User: How does a nanobody grip a loop where oily aromatic rings sit beside acidic side chains that prefer water? That is the problem posed by this CspA family cold shock protein from Actinomycetes.

Target: MSDRASGVVKWFNQARGYGYIDADDGSEVRVAKEALDDFPFLTEGLRVTYLPVADADGSVHAEHVRVVE

Starting nanobody: EVQLVESGGGLVQPGGSLRLSCAASGRSFSSYDLAWYRQAPGKGRELVAGIGRTGLAVYADSVKGRFTISRDNAKNTLYLQMNSLRPEDTAVYYCAAVTKVYSSGSYRTSYWEDYWGQGTLVTVSS

Here is the predicted structure of the unmutated complex.
């Protein structure tokens, strides 16, 4: 079983260390620099996989984010 | 501790080319993900191009097809080839080396640590 989701980076602010992913299911998922596993340079248009994690307020953030080639 | 020194900036006409270099000392580049950032007057610092330890390269949309990032780990040097330069490319360009640091040997507590050069000015003007 794989709980990994996929999406495309919407934007990422390097100075603030966070951004958003447009998930393939249509939702918007927050990503922080700390969640990046192996490549620290996100920019608009990169395809990524991640583990979606539900927050207490019902929103979703990404963990273990990896850039797909 | 890695120290970074950029070179190759200058004044160039629109449509021209420049090649930026970033030399490292203190530690080998081979353990770092590397990038070029730029900062125009009055603007925030933005990613221009990044290149991973495996050679995976990414580019800002504004430079795709015109700029090429590359690394030579044997020479401890990062490069940015800039072609078809435009006035909008005018900025101070910074080299960055980025690595993941694990606290107390634990992979549960880690963070990305950045090292920066002092910058090299590129001016694209008639």
């Amino acid at each position: 079983m794989s709980d990994r989701a996929s999406g495309v980076v919407k934007w990422f602010n390097q100075a603030r260390g966070y951004g958003y992913i447009d998930a393939d299911d249509g939702s918007e998922v927050r990503v922080a620099k700390e969640a990046l596993d192996d490549f620290p340079f996100l920019t608009e248009g990169l395809r990524v996989t991640y583990l979606p994690v539900a927050d207490a307020d019902g929103s979703v953030h990404a963990e273990h984010v990896r850039v797909v080639e | 501790e890695v120290q970074l020194v950029e070179s190759g900036g200058g004044l160039v006409q629109p449509g021209g080319s420049l090649r930026l270099s970033c030399a490292a000392s203190g530690r080998s580049f081979s353990s770092y993900d590397l990038a070029w950032y730029r900062q125009a007057p009055g603007k925030g610092r933005e990613l221009v191009a990044g290149i991973g330890r495996t050679g995976l390269a990414v580019y800002a949309d504004s430079v795709k097809g015109r700029f090429t990032i590359s690394r030579d780990n044997a020479k401890n040097t990062l490069y940015l080839q800039m072609n078809s330069l435009r006035p909008e490319d005018t900025a101070v360009y910074y080299c960055a080396a980025v690595t993941k640091v694990y606290s107390s040997g634990s992979y549960r507590t880690s963070y990305w640590e950045d090292y920066w050069g002092q910058g090299t000015l590129v001016t694209v003007s008639s």

Model: It has to cover nonpolar surface without burying charged groups that lack a partner. Every structure and outcome here is predicted by computation, and none is measured.

User: Take the nanobody replacements T54R in CDR2 and V98T in CDR3. What happens?

Model: Binder T54 has no steady partner, while V98 rests against target P40 and F41. The mutant scores above the starting design and becomes the parent, the design on which further replacements are built. R54 also finds no steady partner, and T98 keeps P40 but leaves F41. These contacts do not explain the gain.

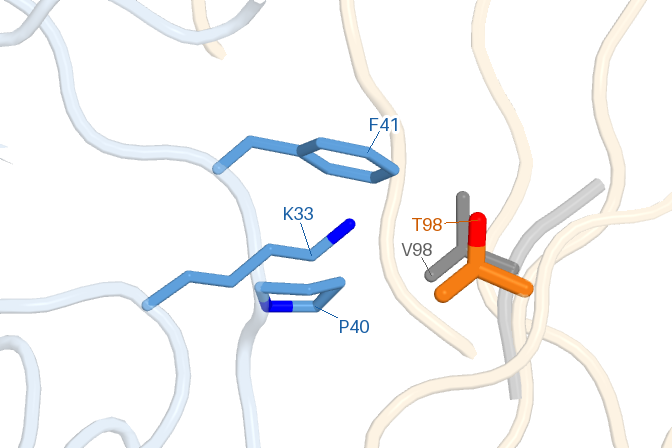
V98T beside target K33, P40 and F41, with the old side chain gray, the new one orange and target residues blue. These views use one predicted model apiece and draw its polar contacts as dashes; the discussion ignores those that don't recur across predictions.

User: What about G50A, L56V and V58E, all in CDR2?

Model: Binder G50 grazes target F41, L56 lies against target F39, V67 and E69, and V58 meets target F39, T43 and L46. The combination is computed to be strongly unfavorable, so the parent stays. No reliable complex emerges. Putting a carboxylate against phenylalanine and leucine is a plausible cost.

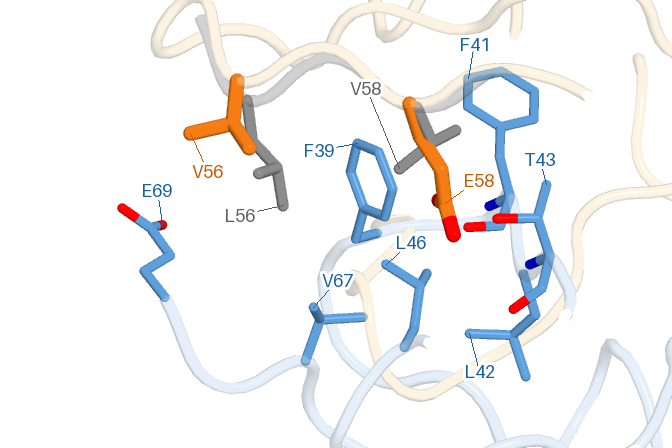
V58E and L56V laid onto the parent's pose, near target F39, L46 and V67.

User: And L34R in CDR1, with G50S and R53D in CDR2?

Model: Binder L34 and G50 brush target F41, and R53 just reaches target D38. This mutant scores far below the parent and cannot be placed confidently. Residue 34 usually points into the nanobody core, where arginine would fit poorly, and aspartate at 53 might repel target D38.

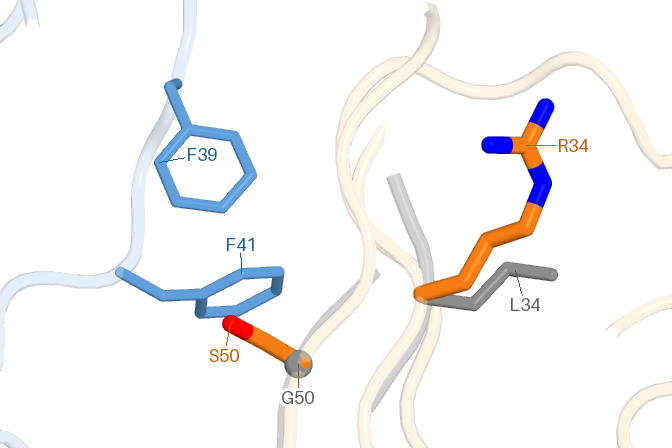
G50S and L34R overlaid on the parent's pose, with target F39 and F41.

User: How do I51L, R53P and K100R fare?

Model: Binder I51 lightly touches target F39 and F41, and R53 skims target D38. In CDR3, K100 hydrogen-bonds to the target backbone at L36 and D37. The set is computed to be very unfavorable, with no dependable pose. Proline may distort CDR2, or arginine's broad tip may not fit where lysine's does.

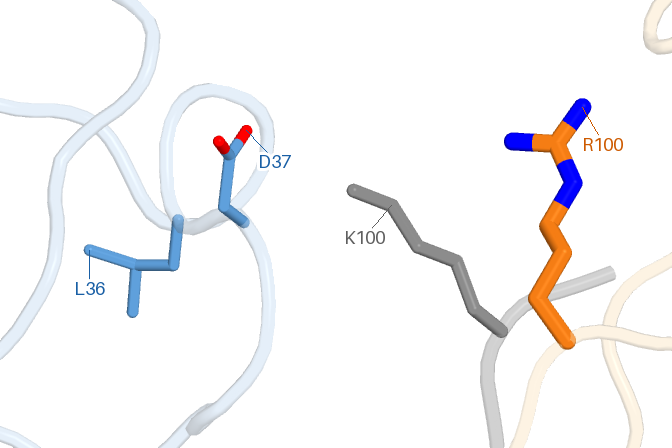
K100R placed on the parent's pose, beside target L36 and D37.

User: Suppose the replacements are G50S, L56N and T98I.

Model: Binder G50 borders target F41, L56 covers target F39, V67 and E69, and T98 sits on target P40. The result scores far below the parent, and its placement is uncertain. Polar asparagine probably substitutes poorly for leucine on a largely oily patch, though the other replacements may share the blame.

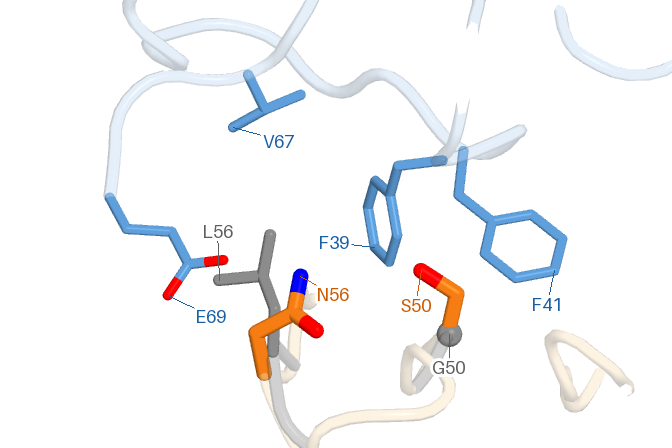
L56N and G50S superimposed on the parent's pose, with target F39, F41, V67 and E69.

User: What comes of A35W in CDR1, with R53K and V58M?

Model: Binder A35 presses on target F41, R53 grazes target D38, and V58 contacts target F39, T43 and L46. The changes are computed to be heavily unfavorable, leaving no trustworthy pose. Tryptophan may fill the space that the target's F41 ring needs.

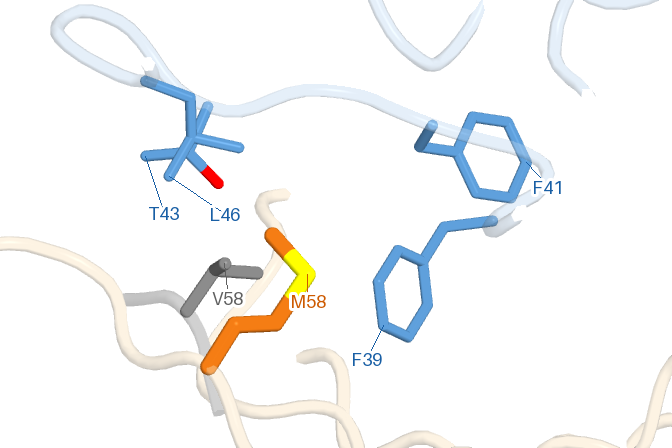
V58M among target F39, F41, T43 and L46.

User: Consider D33W in CDR1, G52W in CDR2 and D114Y in CDR3.

Model: Binder D33 lies against target P40 and F41, G52 brushes target F39, and D114 forms a salt bridge with target K33. This mutant scores far below the parent, without a convincing complex. Three added aromatic rings could crowd out the target loop.

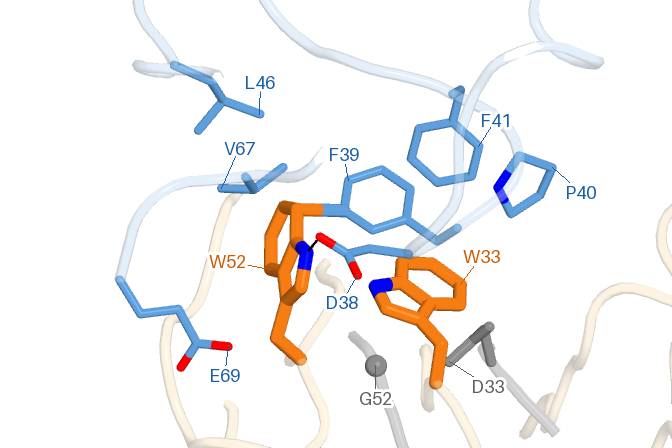
D33W and G52W near target D38, F39, P40 and F41.

User: And D33G, G52R and V58I?

Model: Again binder D33 meets target P40 and F41, G52 skims target F39, and V58 rests on target F39, T43 and L46. Together the replacements are computed to be strongly unfavorable, and no pose is reliable. Like the previous mutant, this one puts a large side chain at 52, which suggests crowding without isolating it.

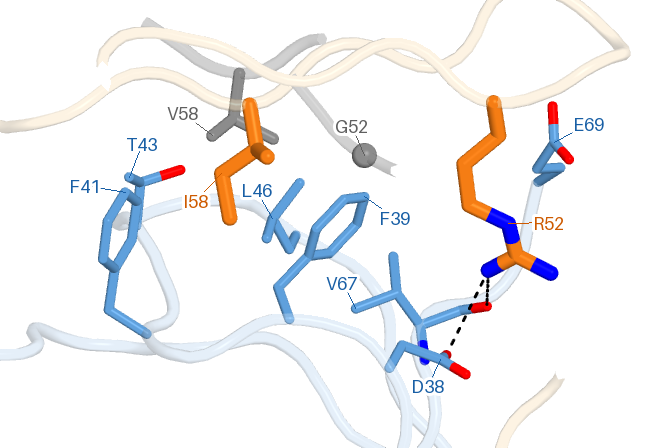
V58I and G52R with target D38, F39, F41 and L46.

User: What do G50N, I51L and Y59P do to CDR2?

Model: The old binder contacts are all light: G50 with target F41, I51 with target F39 and F41, and Y59 with target T43. The mutant scores far below the parent and has no settled placement. Proline removes a backbone hydrogen-bond donor and may disturb the strand carrying binder V58.

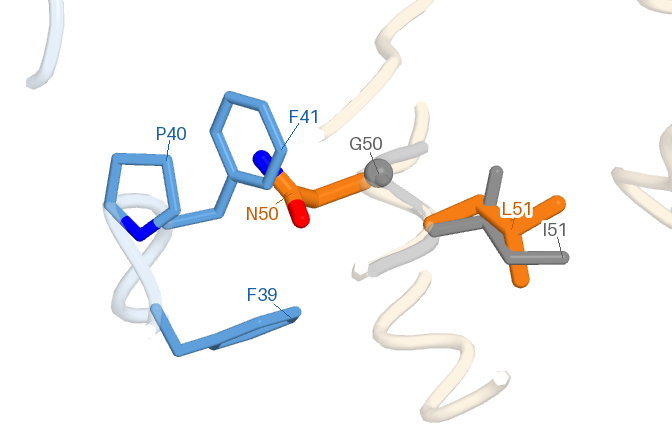
G50N and I51L laid onto the parent's pose, beside target F39, P40 and F41.

User: How about G50F, L56M and T98Y?

Model: Binder G50 just reaches target F41, L56 leans on target F39, V67 and E69, and T98 touches target P40. This set is computed to be highly unfavorable, so the parent still carries only T54R and V98T. With no confident geometry, one can only infer that the new rings compete with the target loop for room.

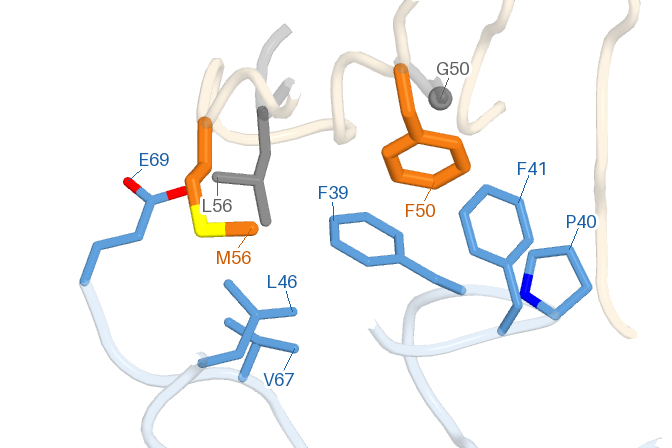
L56M and G50F near target F39, P40, F41 and V67.

User: What happens with D33S, V58I and D114M?

Model: Binder D33 sits against target P40 and F41, V58 against target F39, T43 and L46, and D114 pairs with target K33. The mutant scores above the parent, and all three replacements carry forward.

S33 hydrogen-bonds to the backbone of target D38 and contacts target F39. I58 spans target F39, F41, L42 and L46, while M114 gives up the salt bridge and only grazes target P40. Elsewhere, binder K100 gains a hydrogen bond to the backbone of target E34, and binder Y37 stops packing against target Q14.

Removing a negative charge near an acidic loop and filling more of a nonpolar patch may both help. V58I also appears in an unfavorable mutant, so it is no guarantee of a gain.

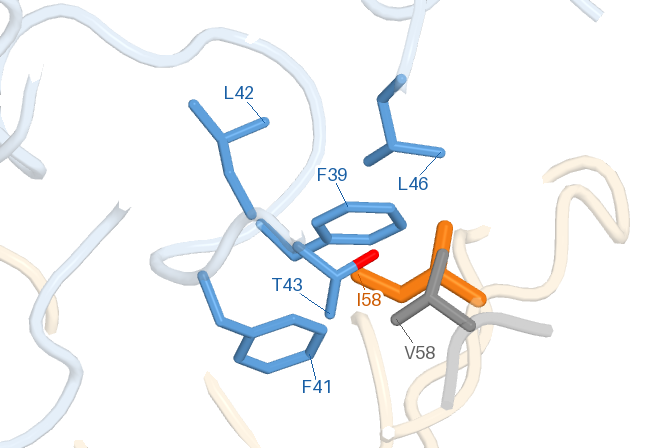
V58I beside target F39, F41, L42, T43 and L46.

User: On that parent, what about L34F, R53K and, in CDR3, T109H?

Model: Binder L34 brushes target F41, R53 now skims target D37, and T109 has no steady partner. The trio is computed to be favorable and gives the new parent. F34 still only brushes target F41, and neither K53 nor H109 holds a contact. The interface offers no clear explanation, although phenylalanine might improve the nanobody's internal packing.

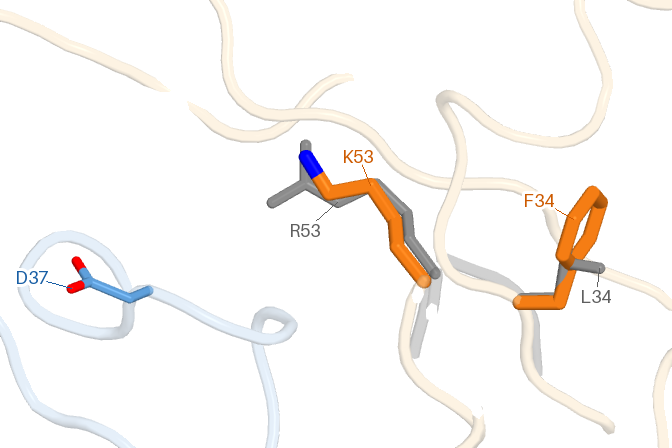
L34F and R53K with target D37.

User: And S33V, F34S and L56Y?

Model: Binder S33 bonds to the backbone of target D38 and touches target F39, F34 grazes target F41, and L56 rests on target V67 and E69. This mutant scores far below the parent. V33 keeps F39 but loses the hydrogen bond, S34 has no steady contact, and Y56 adds target F39. Binder I58 also loses target L42. The missing hydroxyl at 33 and a possible core cavity at 34 may outweigh the added aromatic contact.

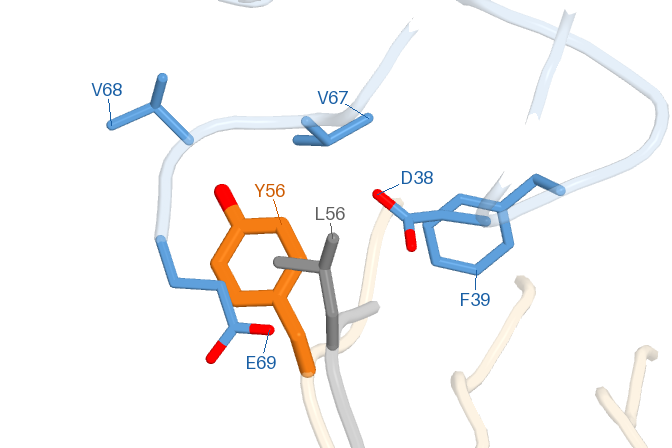
L56Y near target F39, V67 and E69.

User: What of the pair G52L and L56V?

Model: Binder G52 lightly meets target F39, and L56 covers target V67 and E69. The pair is computed to be strongly unfavorable. L52 now presses on target D38, F39 and V67, while V56 keeps only E69. Binder A35 shifts from target F41 to F39, and hydrogen bonds involving backbone atoms link binder L47 to target Q14 and binder R54 to target V67. Bulk at 52 may displace the target loop, so new contacts need not mean a better fit.

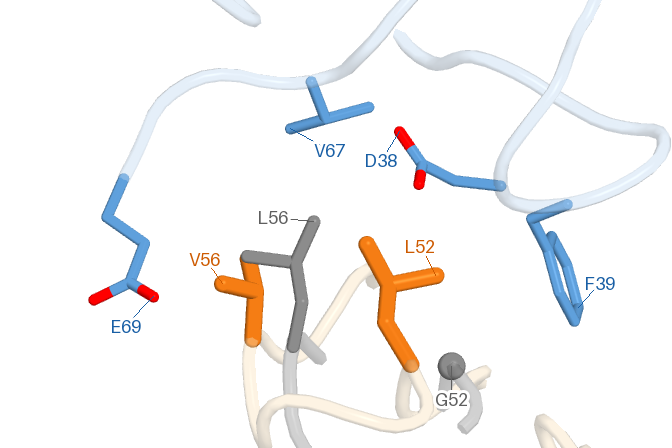
L56V and G52L with target D38, F39, V67 and E69.

User: How do R54K and W112Y compare with the parent?

Model: Binder R54 grazes target D38. W112, in CDR3, hydrogen-bonds to the backbone of target K33 and lies along target L36 through P40. The mutant scores far below the parent. K54 has no steady partner, and Y112 bonds to the target backbone at L36 and F39 but packs only against D38 through P40. Framework D61 of the binder is no longer close to the like charge of target E44. Losing the broad indole surface plausibly costs more than that relief returns.

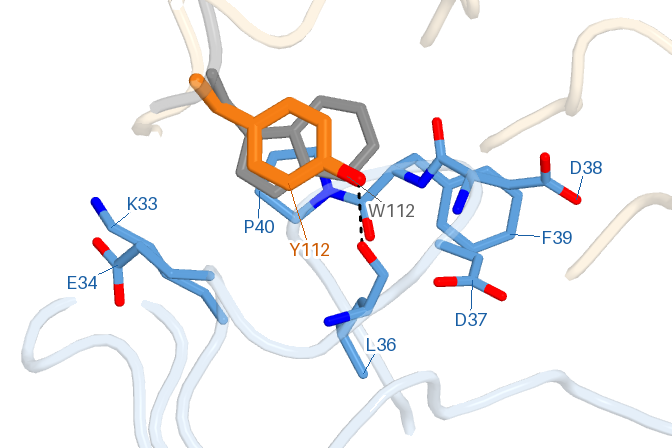
W112Y alongside target K33 and L36 through P40.

User: What follows from A35G and I51L?

Model: Binder A35 contacts target F41, and I51 brushes target F39. These replacements are computed to be very unfavorable. G35 loses its contact, while L51 brushes F39 as before. The alanine methyl may be an important support for target F41, though altered internal packing at 51 could also matter.

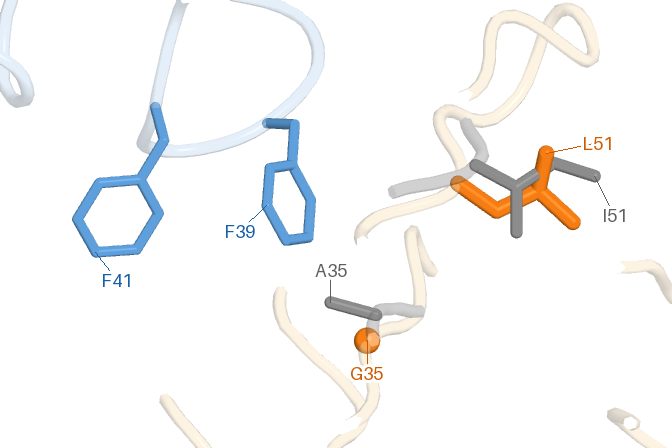
A35G and I51L near target F39 and F41.

User: And A35V, I51V and I58M?

Model: Binder A35 sits against target F41, I51 skims target F39, and I58 spans target F39, F41, L42 and L46. The mutant scores far below the parent, which is retained. V35 touches both phenylalanines, V51 still skims F39, and M58 loses L42. Binder D61 is again clear of target E44. All three side chains remain nonpolar, so shape is the likelier problem.

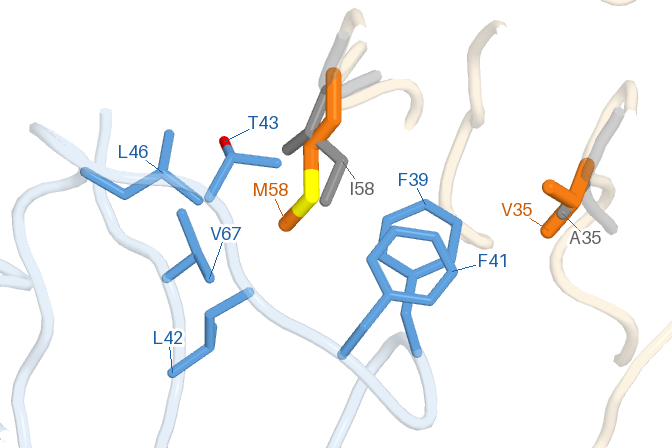
I58M and A35V among target F39, F41, L42 and L46.

User: Which design is best overall?

Model: It is the one carrying D33S, L34F, R53K, T54R, V58I, V98T, T109H and D114M. It scores far above the start, and its predicted interface is moderately confident.

Final nanobody: EVQLVESGGGLVQPGGSLRLSCAASGRSFSSYSFAWYRQAPGKGRELVAGIGKRGLAIYADSVKGRFTISRDNAKNTLYLQMNSLRPEDTAVYYCAATTKVYSSGSYRHSYWEMYWGQGTLVTVSS

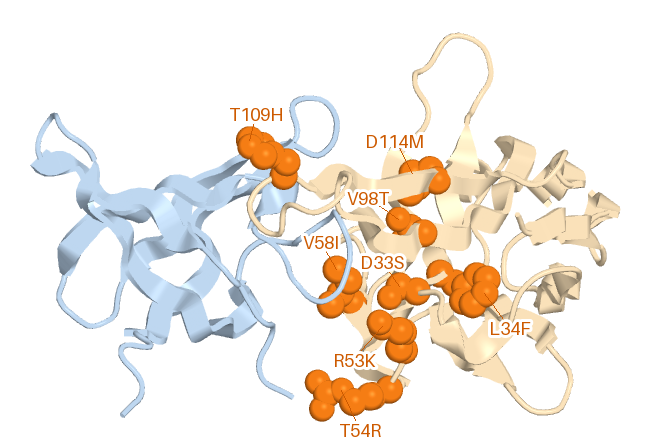
The whole final complex, with the target pale blue, the binder pale orange and side chains that differ from the start as orange spheres.

User: What does this target want from a binder?

Model: The predictions favor closely fitted nonpolar packing around target F39, P40 and F41, with hydrogen bonds to the neighboring target backbone. On the binder, that means a small alanine at 35, framework L47 and a branched isoleucine at 58 around target F41, threonine at 98 against target P40, and leucine at 56 beside target V67. Binder S33 and K100 supply hydrogen bonds, while W112 adds another and lays a broad ring along the loop. The salt bridge to target K33 appears dispensable.

The predictions also favor keeping binder G50, I51 and G52, since every mutant that alters one scores far below its parent. They argue against bulk at binder positions 33, 35, 50 and 52, polar or charged side chains at 56 and 58, and proline in CDR2. Because the replacements always come in groups, each of these preferences remains an inference.